User: The target is an N-acetyltransferase from Bacteroidota: MEIEITNNKQNGQFEYRTDEHLAYLAYRMRKKTMFFMHTKVPDELAGQGIASALASTALNYAKEKKYQIAVMCPFVSGYVEKHPEWHELYDDEYHEHFRKPRRP

The starting design is an 83-residue minibinder: GIRLVARKPGDPIPLYIILVPFDNPQNPKEYEYIIIIYDEKKGRTYFAEMTLPKSATKEQVIEAAKKAVEKELGISGLEYEEQ

This is the structural model for those sequences.
């Protein structure tokens, strides 16, 4: 099945939209870092690989735009665990550096 | 981003916190903050949100963040240090 994902930049989300339903991956931009905030797939659309298509589309978009990423969303976090090559896009400020005391 | 370290009195293992401001297109005089909280003891990350005027002072931002963190974690009495 071809899953067409669009980037709704006005609302800050990648979307899969039907006449009746909307699945999305919400994001926010800060500087050159894309924050993945929340993934929502309605029960009516479950089990069709839509959440994975949202994640892969968003990650490829960030890579093409040369953005870093910050992963707040549990689904995208699990996706990246299974596809660890995406860790190279992590903005360390929001994944590693703040989790340690600053050196004097 | 403003960084805080929080701990319960007598607990050597801290929480690490970063406050991340985002513009609010619906109200351009405000920031929406994402508060990222890493609980080192549990190895878990938590998230809280708050909205404040862009005119808020650093002290006001930190005080609001303390409230949001404690609400998110369901605890009180944390001691905070800015980094």
């Amino acid at each position: 099945m071809e899953i067409e994902i669009t980037n709704n930049k006005q609302n800050g989300q990648f979307e899969y939209r039907t006449d009746e339903h909307l699945a999305y991956l919400a994001y926010r931009m800060r500087k050159k870092t894309m924050f993945f905030m929340h993934t929502k797939v309605p029960d009516e659309l479950a089990g069709q690989g839509i959440a994975s298509a949202l994640a892969s589309t968003a990650l490829n978009y960030a890579k093409e735009k040369k953005y870093q990423i910050a992963v707040m969303c549990p689904f995208v976090s699990g996706y990246v665990e299974k596809h660890p090559e995406w860790h190279e896009l992590y903005d360390d400020e929001y994944h590693e550096h703040f989790r340690k005391p600053r050196r004097p | 981003g403003i960084r805080l370290v929080a701990r319960k009195p007598g607990d050597p293992i801290p929480l690490y916190i970063i406050l991340v401001p985002f513009d609010n297109p619906q109200n351009p005089k405000e920031y929406e903050y994402i508060i990222i909280i890493y609980d080192e003891k549990k190895g878990r990350t938590y998230f809280a949100e708050m909205t404040l005027p862009k005119s808020a002072t650093k002290e006001q931002v930190i005080e609001a963040a303390k409230k949001a963190v404690e609400k998110e974690l369901g605890i009180s009495g944390l001691e905070y240090e800015e980094q």

Where do they meet?

Advisor: The binder lays its beta sheet across two neighboring patches. Its F22, E32 and I34 cover target strands bearing R28, R30, F35 and M37. Its R3, Y16, I18, I36 and Y38 meet the target's tail, from E93 to R102, with target M72 nearby. All structures and binding effects here are computed predictions, not measurements.

User: Taking this design as the parent sequence, is the effect of P25L on affinity positive, negative, or null?

Advisor: Negative, by prediction. The binder's loop proline has no stable partner, while leucine reaches target N11. However, binder R3 and T45 lose hydrogen bonds to target H97 and R99, perhaps because proline's rigidity helps position the sheet.

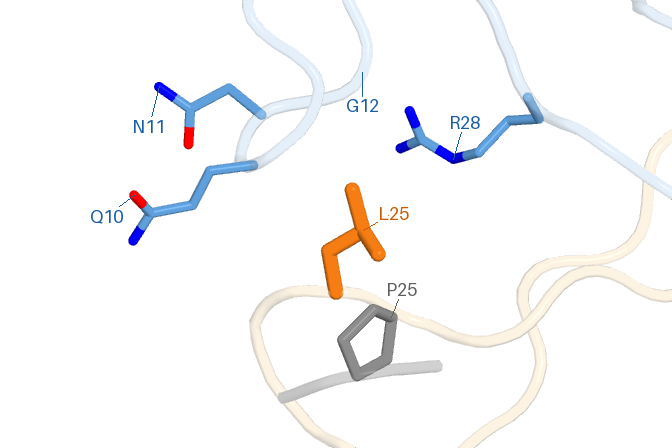
P25L, with the old side chain gray, the new one orange, and target Q10, N11, G12 and R28 blue. Throughout, dashed lines are the polar contacts of just the one model drawn; the text counts only contacts that most of the models share.

User: With Y16D, would the binder hold on more firmly?

Advisor: No, it is expected to hold far less firmly. Tyrosine on the binder's second strand lies along target F98 through P101. Aspartate only grazes target H97, and the binder moves. A short, charged group probably cannot replace that broad packing surface.

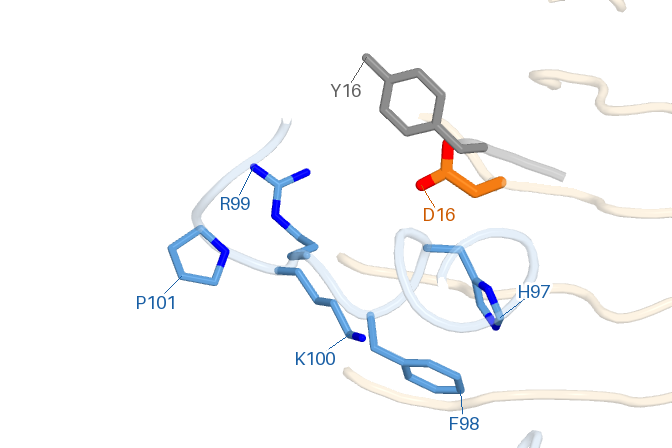
Y16D beside target H97 through P101.

User: Would R3Q with I18Y hurt binding?

Advisor: Yes, the pair is predicted to hurt. Arginine hydrogen-bonds to the target backbone at H97 and K100, whereas the shorter glutamine merely brushes target R102. Tyrosine adds a hydrogen bond to target E93, apparently too little compensation, though either mutation could contribute to the decline.

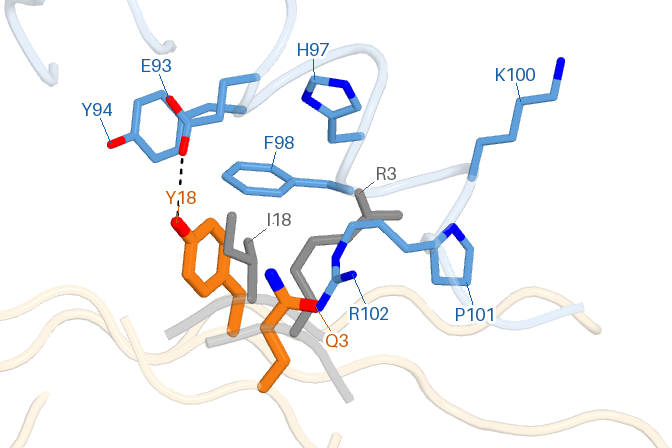
R3Q and I18Y with target E93, Y94, H97, K100 and R102.

User: Up, down, or flat: binding after R3E and D23Q?

Advisor: Down, in the model. Glutamate cannot donate arginine's hydrogen bonds, and binder position 23 only skims target R28 either way. The binder shifts, and its Y16 leaves target F98 and R99. Removing the like-charge pairing with target R102 seems not to repay these losses.

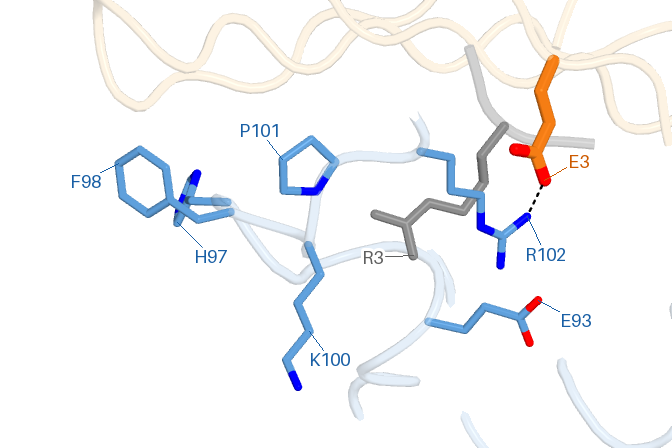
R3E with target H97, F98, K100 and R102.

User: Does the I36P mutant outperform the parent sequence?

Advisor: No, it is predicted to underperform badly. Isoleucine on the binder's third strand nestles against target M72, Y94 and F98. Proline keeps only F98 as the binder moves. Lacking a backbone NH, it may also distort the strand.

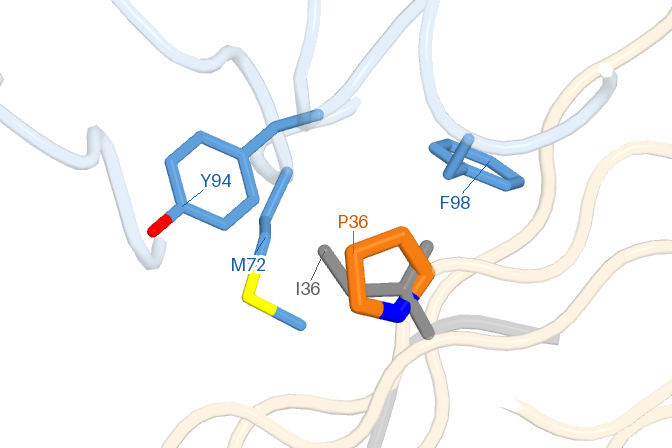
I36P with target M72, Y94 and F98.

User: Is the effect of Y16F plus I18M positive, negative, or null?

Advisor: Negative for computed affinity. Phenylalanine keeps target F98 and R99 but loses K100 and P101, while methionine keeps target Y94 and F98 but loses E93. Tyrosine's hydroxyl, isoleucine's strand-friendly branching, or both may matter.

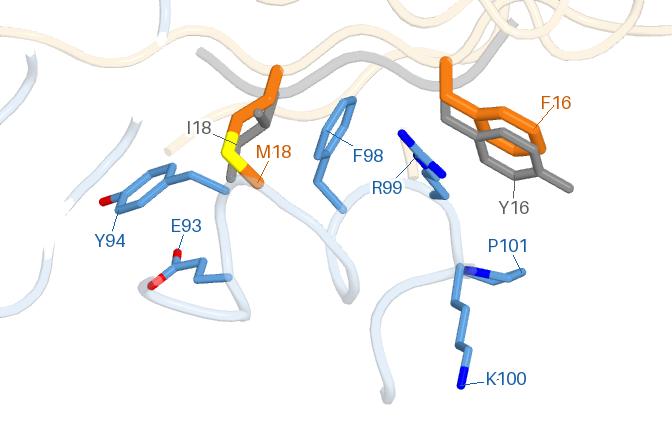
Y16F and I18M with target E93, Y94 and F98 through P101.

User: Would G1K with Q83W give a firmer hold?

Advisor: No, a looser one is predicted. At the binder's ends, lysine gains a salt bridge to target E93, and tryptophan rests on target P101 where glutamine met R102. Meanwhile, binder R3 loses contacts with target H97, F98 and R102, which may outweigh the gains.

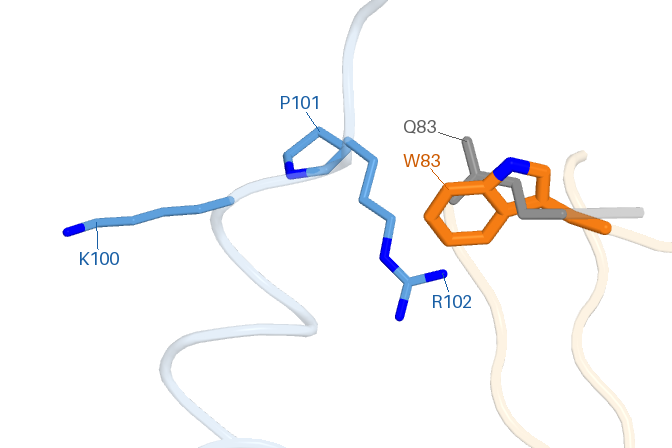
Q83W with target K100, P101 and R102.

User: Would P21E hurt how the binder sticks?

Advisor: Yes, it is expected to. Binder P21 rests against target R30 and hydrogen-bonds to it through the backbone. Glutamate hardly reaches R30 despite their opposite charges, suggesting that local shape matters more than charge here.

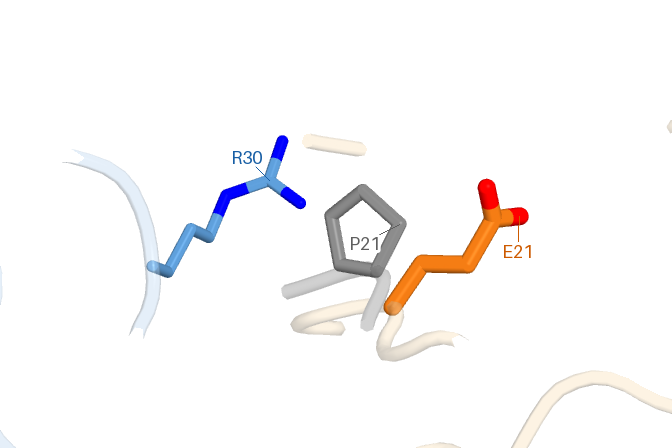
P21E beside target R30.

User: Is binding up, down, or flat after I34V?

Advisor: Down, as modelled. Both side chains touch target M37, so the local contacts do not explain it. Farther away, binder R3 loses contacts with the target's tail.

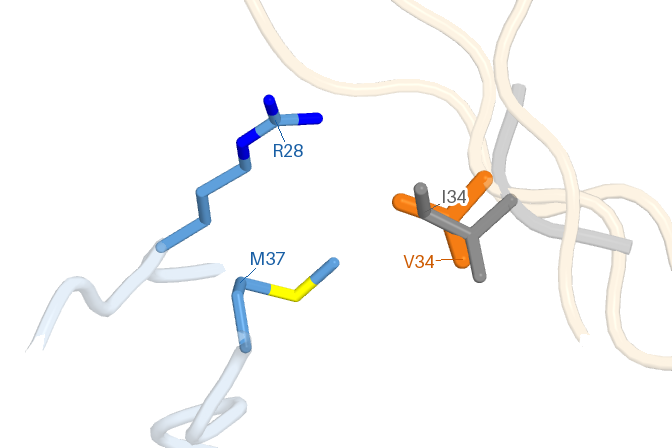
I34V with target R28 and M37.

User: Does the mutant with E32Y and E40K outperform the parent sequence?

Advisor: Yes, it outperforms in predicted binding and becomes the parent sequence. Tyrosine replaces a salt bridge to target R28 with packing, a common way for aromatic rings to meet arginine. Binder I34 gains target F35, and binder F47 gains target M37 and H38. Binder position 40, in a loop, has no lasting contact either way. Tyrosine is thus the likelier contributor, but neither mutation is tested alone.

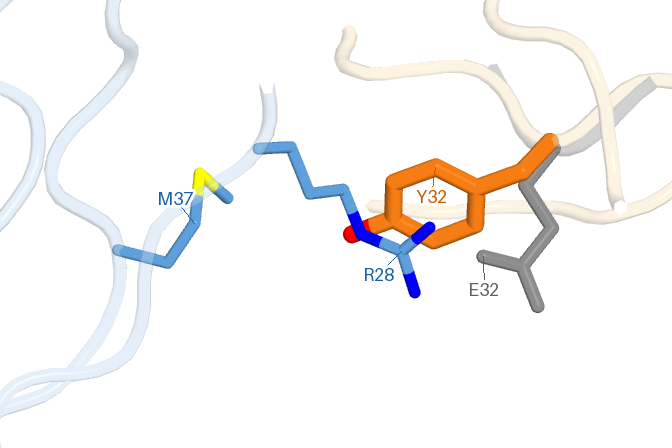
E32Y with target R28 and M37.

User: On that new parent, is the effect of G1P positive, negative, or null?

Advisor: Essentially null, by prediction, so the parent sequence stays. Glycine grazes target R102, and proline grazes target R30, E93 and Y94. Neither appears to contribute much.

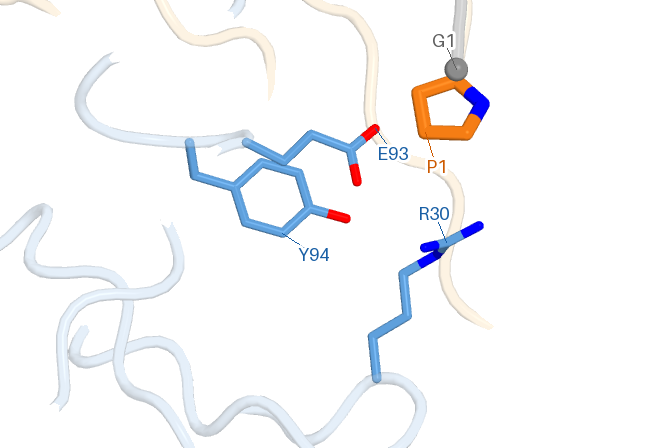
G1P with target R30, E93 and Y94.

User: With Y38F and F47Y, would the binder grip more firmly?

Advisor: No, less firmly in the model. Binder position 38 keeps target F98 but trades R99 for Y94 and H97, while binder position 47 loses target H38. The binder resettles, and its R3 exchanges bonds to target H97 and K100 for E93 and E96. This arrangement seems a poorer fit.

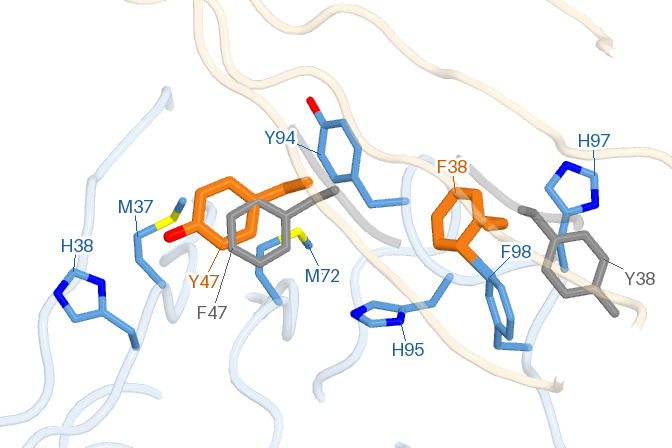
Y38F and F47Y with target M37, H38, M72, Y94, H97 and F98.

User: Would G1P together with Y38F hurt?

Advisor: Yes, weaker binding is predicted. Proline settles against target R30, and phenylalanine meets target Y94 and H97 instead of F98 and R99. Binder R3 gains a salt bridge to target E93 but loses its bonds to the backbone. Since G1P alone changes little, suspicion falls on Y38F.

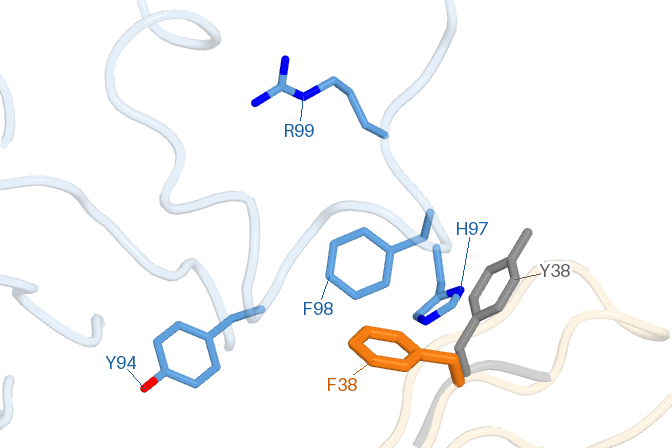
Y38F with target Y94, H97, F98 and R99.

User: Up, down, or flat with Y38F alone?

Advisor: Sharply down, by prediction. Tyrosine lies against target F98 and R99, but phenylalanine finds no stable partner and the binder shifts. The only chemical difference is a hydroxyl, which may help seat the ring, although no hydrogen bond from it to the target appears.

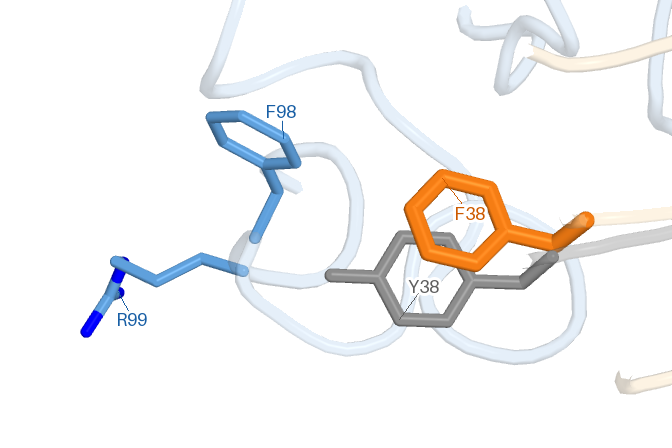
Y38F with target F98 and R99.

User: Does the I36R mutant outperform the parent sequence?

Advisor: Yes, its predicted binding is better, and it becomes the parent sequence. Isoleucine offers only nonpolar packing against target M72, Y94 and F98. Arginine hydrogen-bonds to target H95 and the backbone of V71 and Y94, and forms a salt bridge with target E96. Its length and charged tip probably reach polar groups that isoleucine leaves unused. The binder repositions, with its R3 now bonding to the target backbone at D92 and E93.

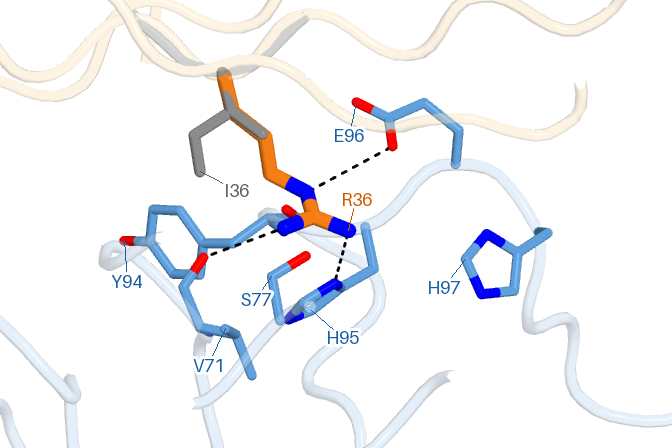
I36R, with the old binder laid onto the new pose, among target V71, Y94, H95 and E96.

User: From there, is the effect of G1P plus P21E positive, negative, or null?

Advisor: Strongly negative, as predicted. No reliable bound arrangement emerges, so the new contacts are unknown. Losing binder P21's backbone bond to target R30 is a plausible cause, given the earlier single mutants.

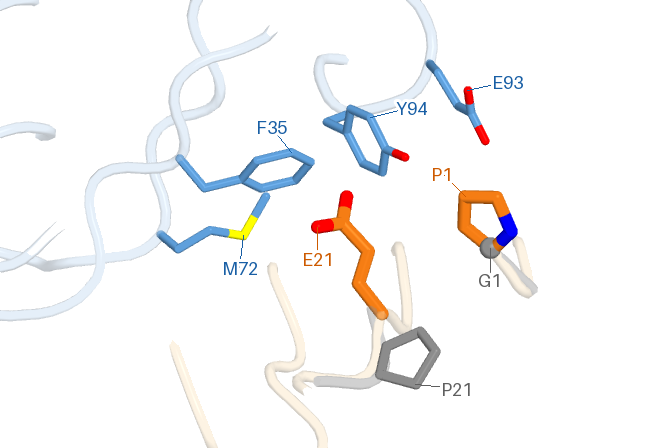
G1P and P21E, laid onto the parent's pose, with target F35, M72, E93 and Y94.

User: Would I18R with I34L make the hold firmer?

Advisor: No, it is expected to be far weaker. Binder I18 lies along target Y94, H95 and E96, whereas arginine bonds to the target's E93 backbone and leaves H95 and E96. Leucine retains target M37 and M72. Binder R36 loses its links to target V71 and E96, so a second arginine nearby may disturb it, though leucine's shape could also contribute.

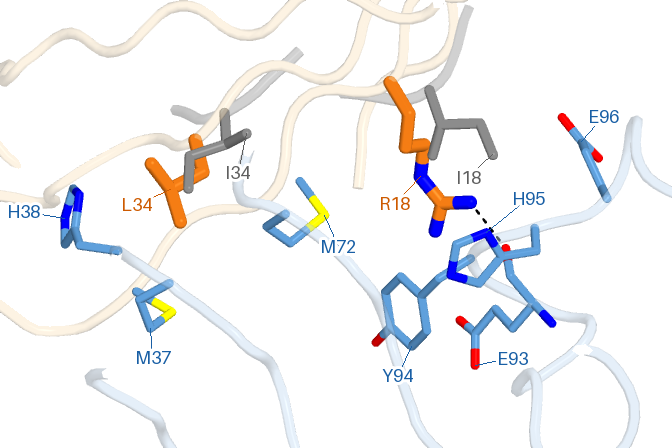
I18R and I34L with target M37, M72 and E93 through E96.

User: Which design comes out best overall?

Advisor: The one carrying E32Y, I36R and E40K: GIRLVARKPGDPIPLYIILVPFDNPQNPKEYYYIIRIYDKKKGRTYFAEMTLPKSATKEQVIEAAKKAVEKELGISGLEYEEQ

Its interface is confidently modelled, and it is predicted to bind far better than the start.

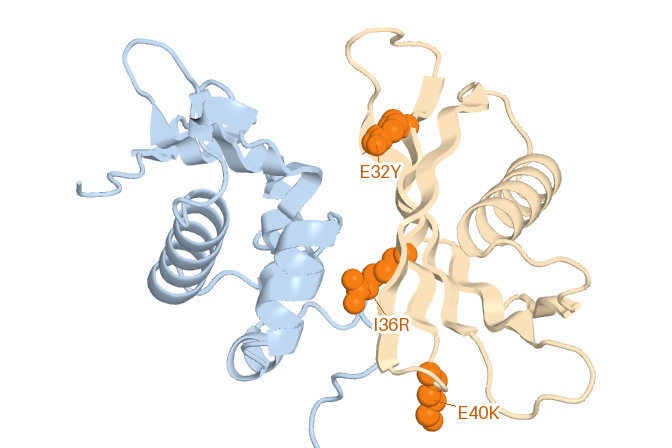
The final complex, target pale blue and binder pale orange, with E32Y, I36R and E40K as orange spheres.

User: What does this target want from a binder?

Advisor: The predictions favor long hydrogen-bond donors in particular places: binder R36 for target V71 and Y94 through E96, and binder R3 for the tail's backbone. Around them, they favor tyrosines at binder positions 16 and 38 and isoleucines at 18 and 34.

On the target's strands, binder P21 supplies a backbone bond to target R30, and binder F22 covers target R28, R30, F35 and M37. Binder F47 adds an aromatic surface against target V71 through P74 and S77. Binder Y32 and K40 are favored as a pair, although neither is a main contact in the final complex.

The predictions disfavor acidic residues at binder positions 16 and 21, proline at 36, and the combinations that replace R3 or put arginine at 18. Even conservative trims such as I34V and Y38F weaken modelled binding, and a new peripheral contact is unlikely to help if the hold on the target's tail loosens.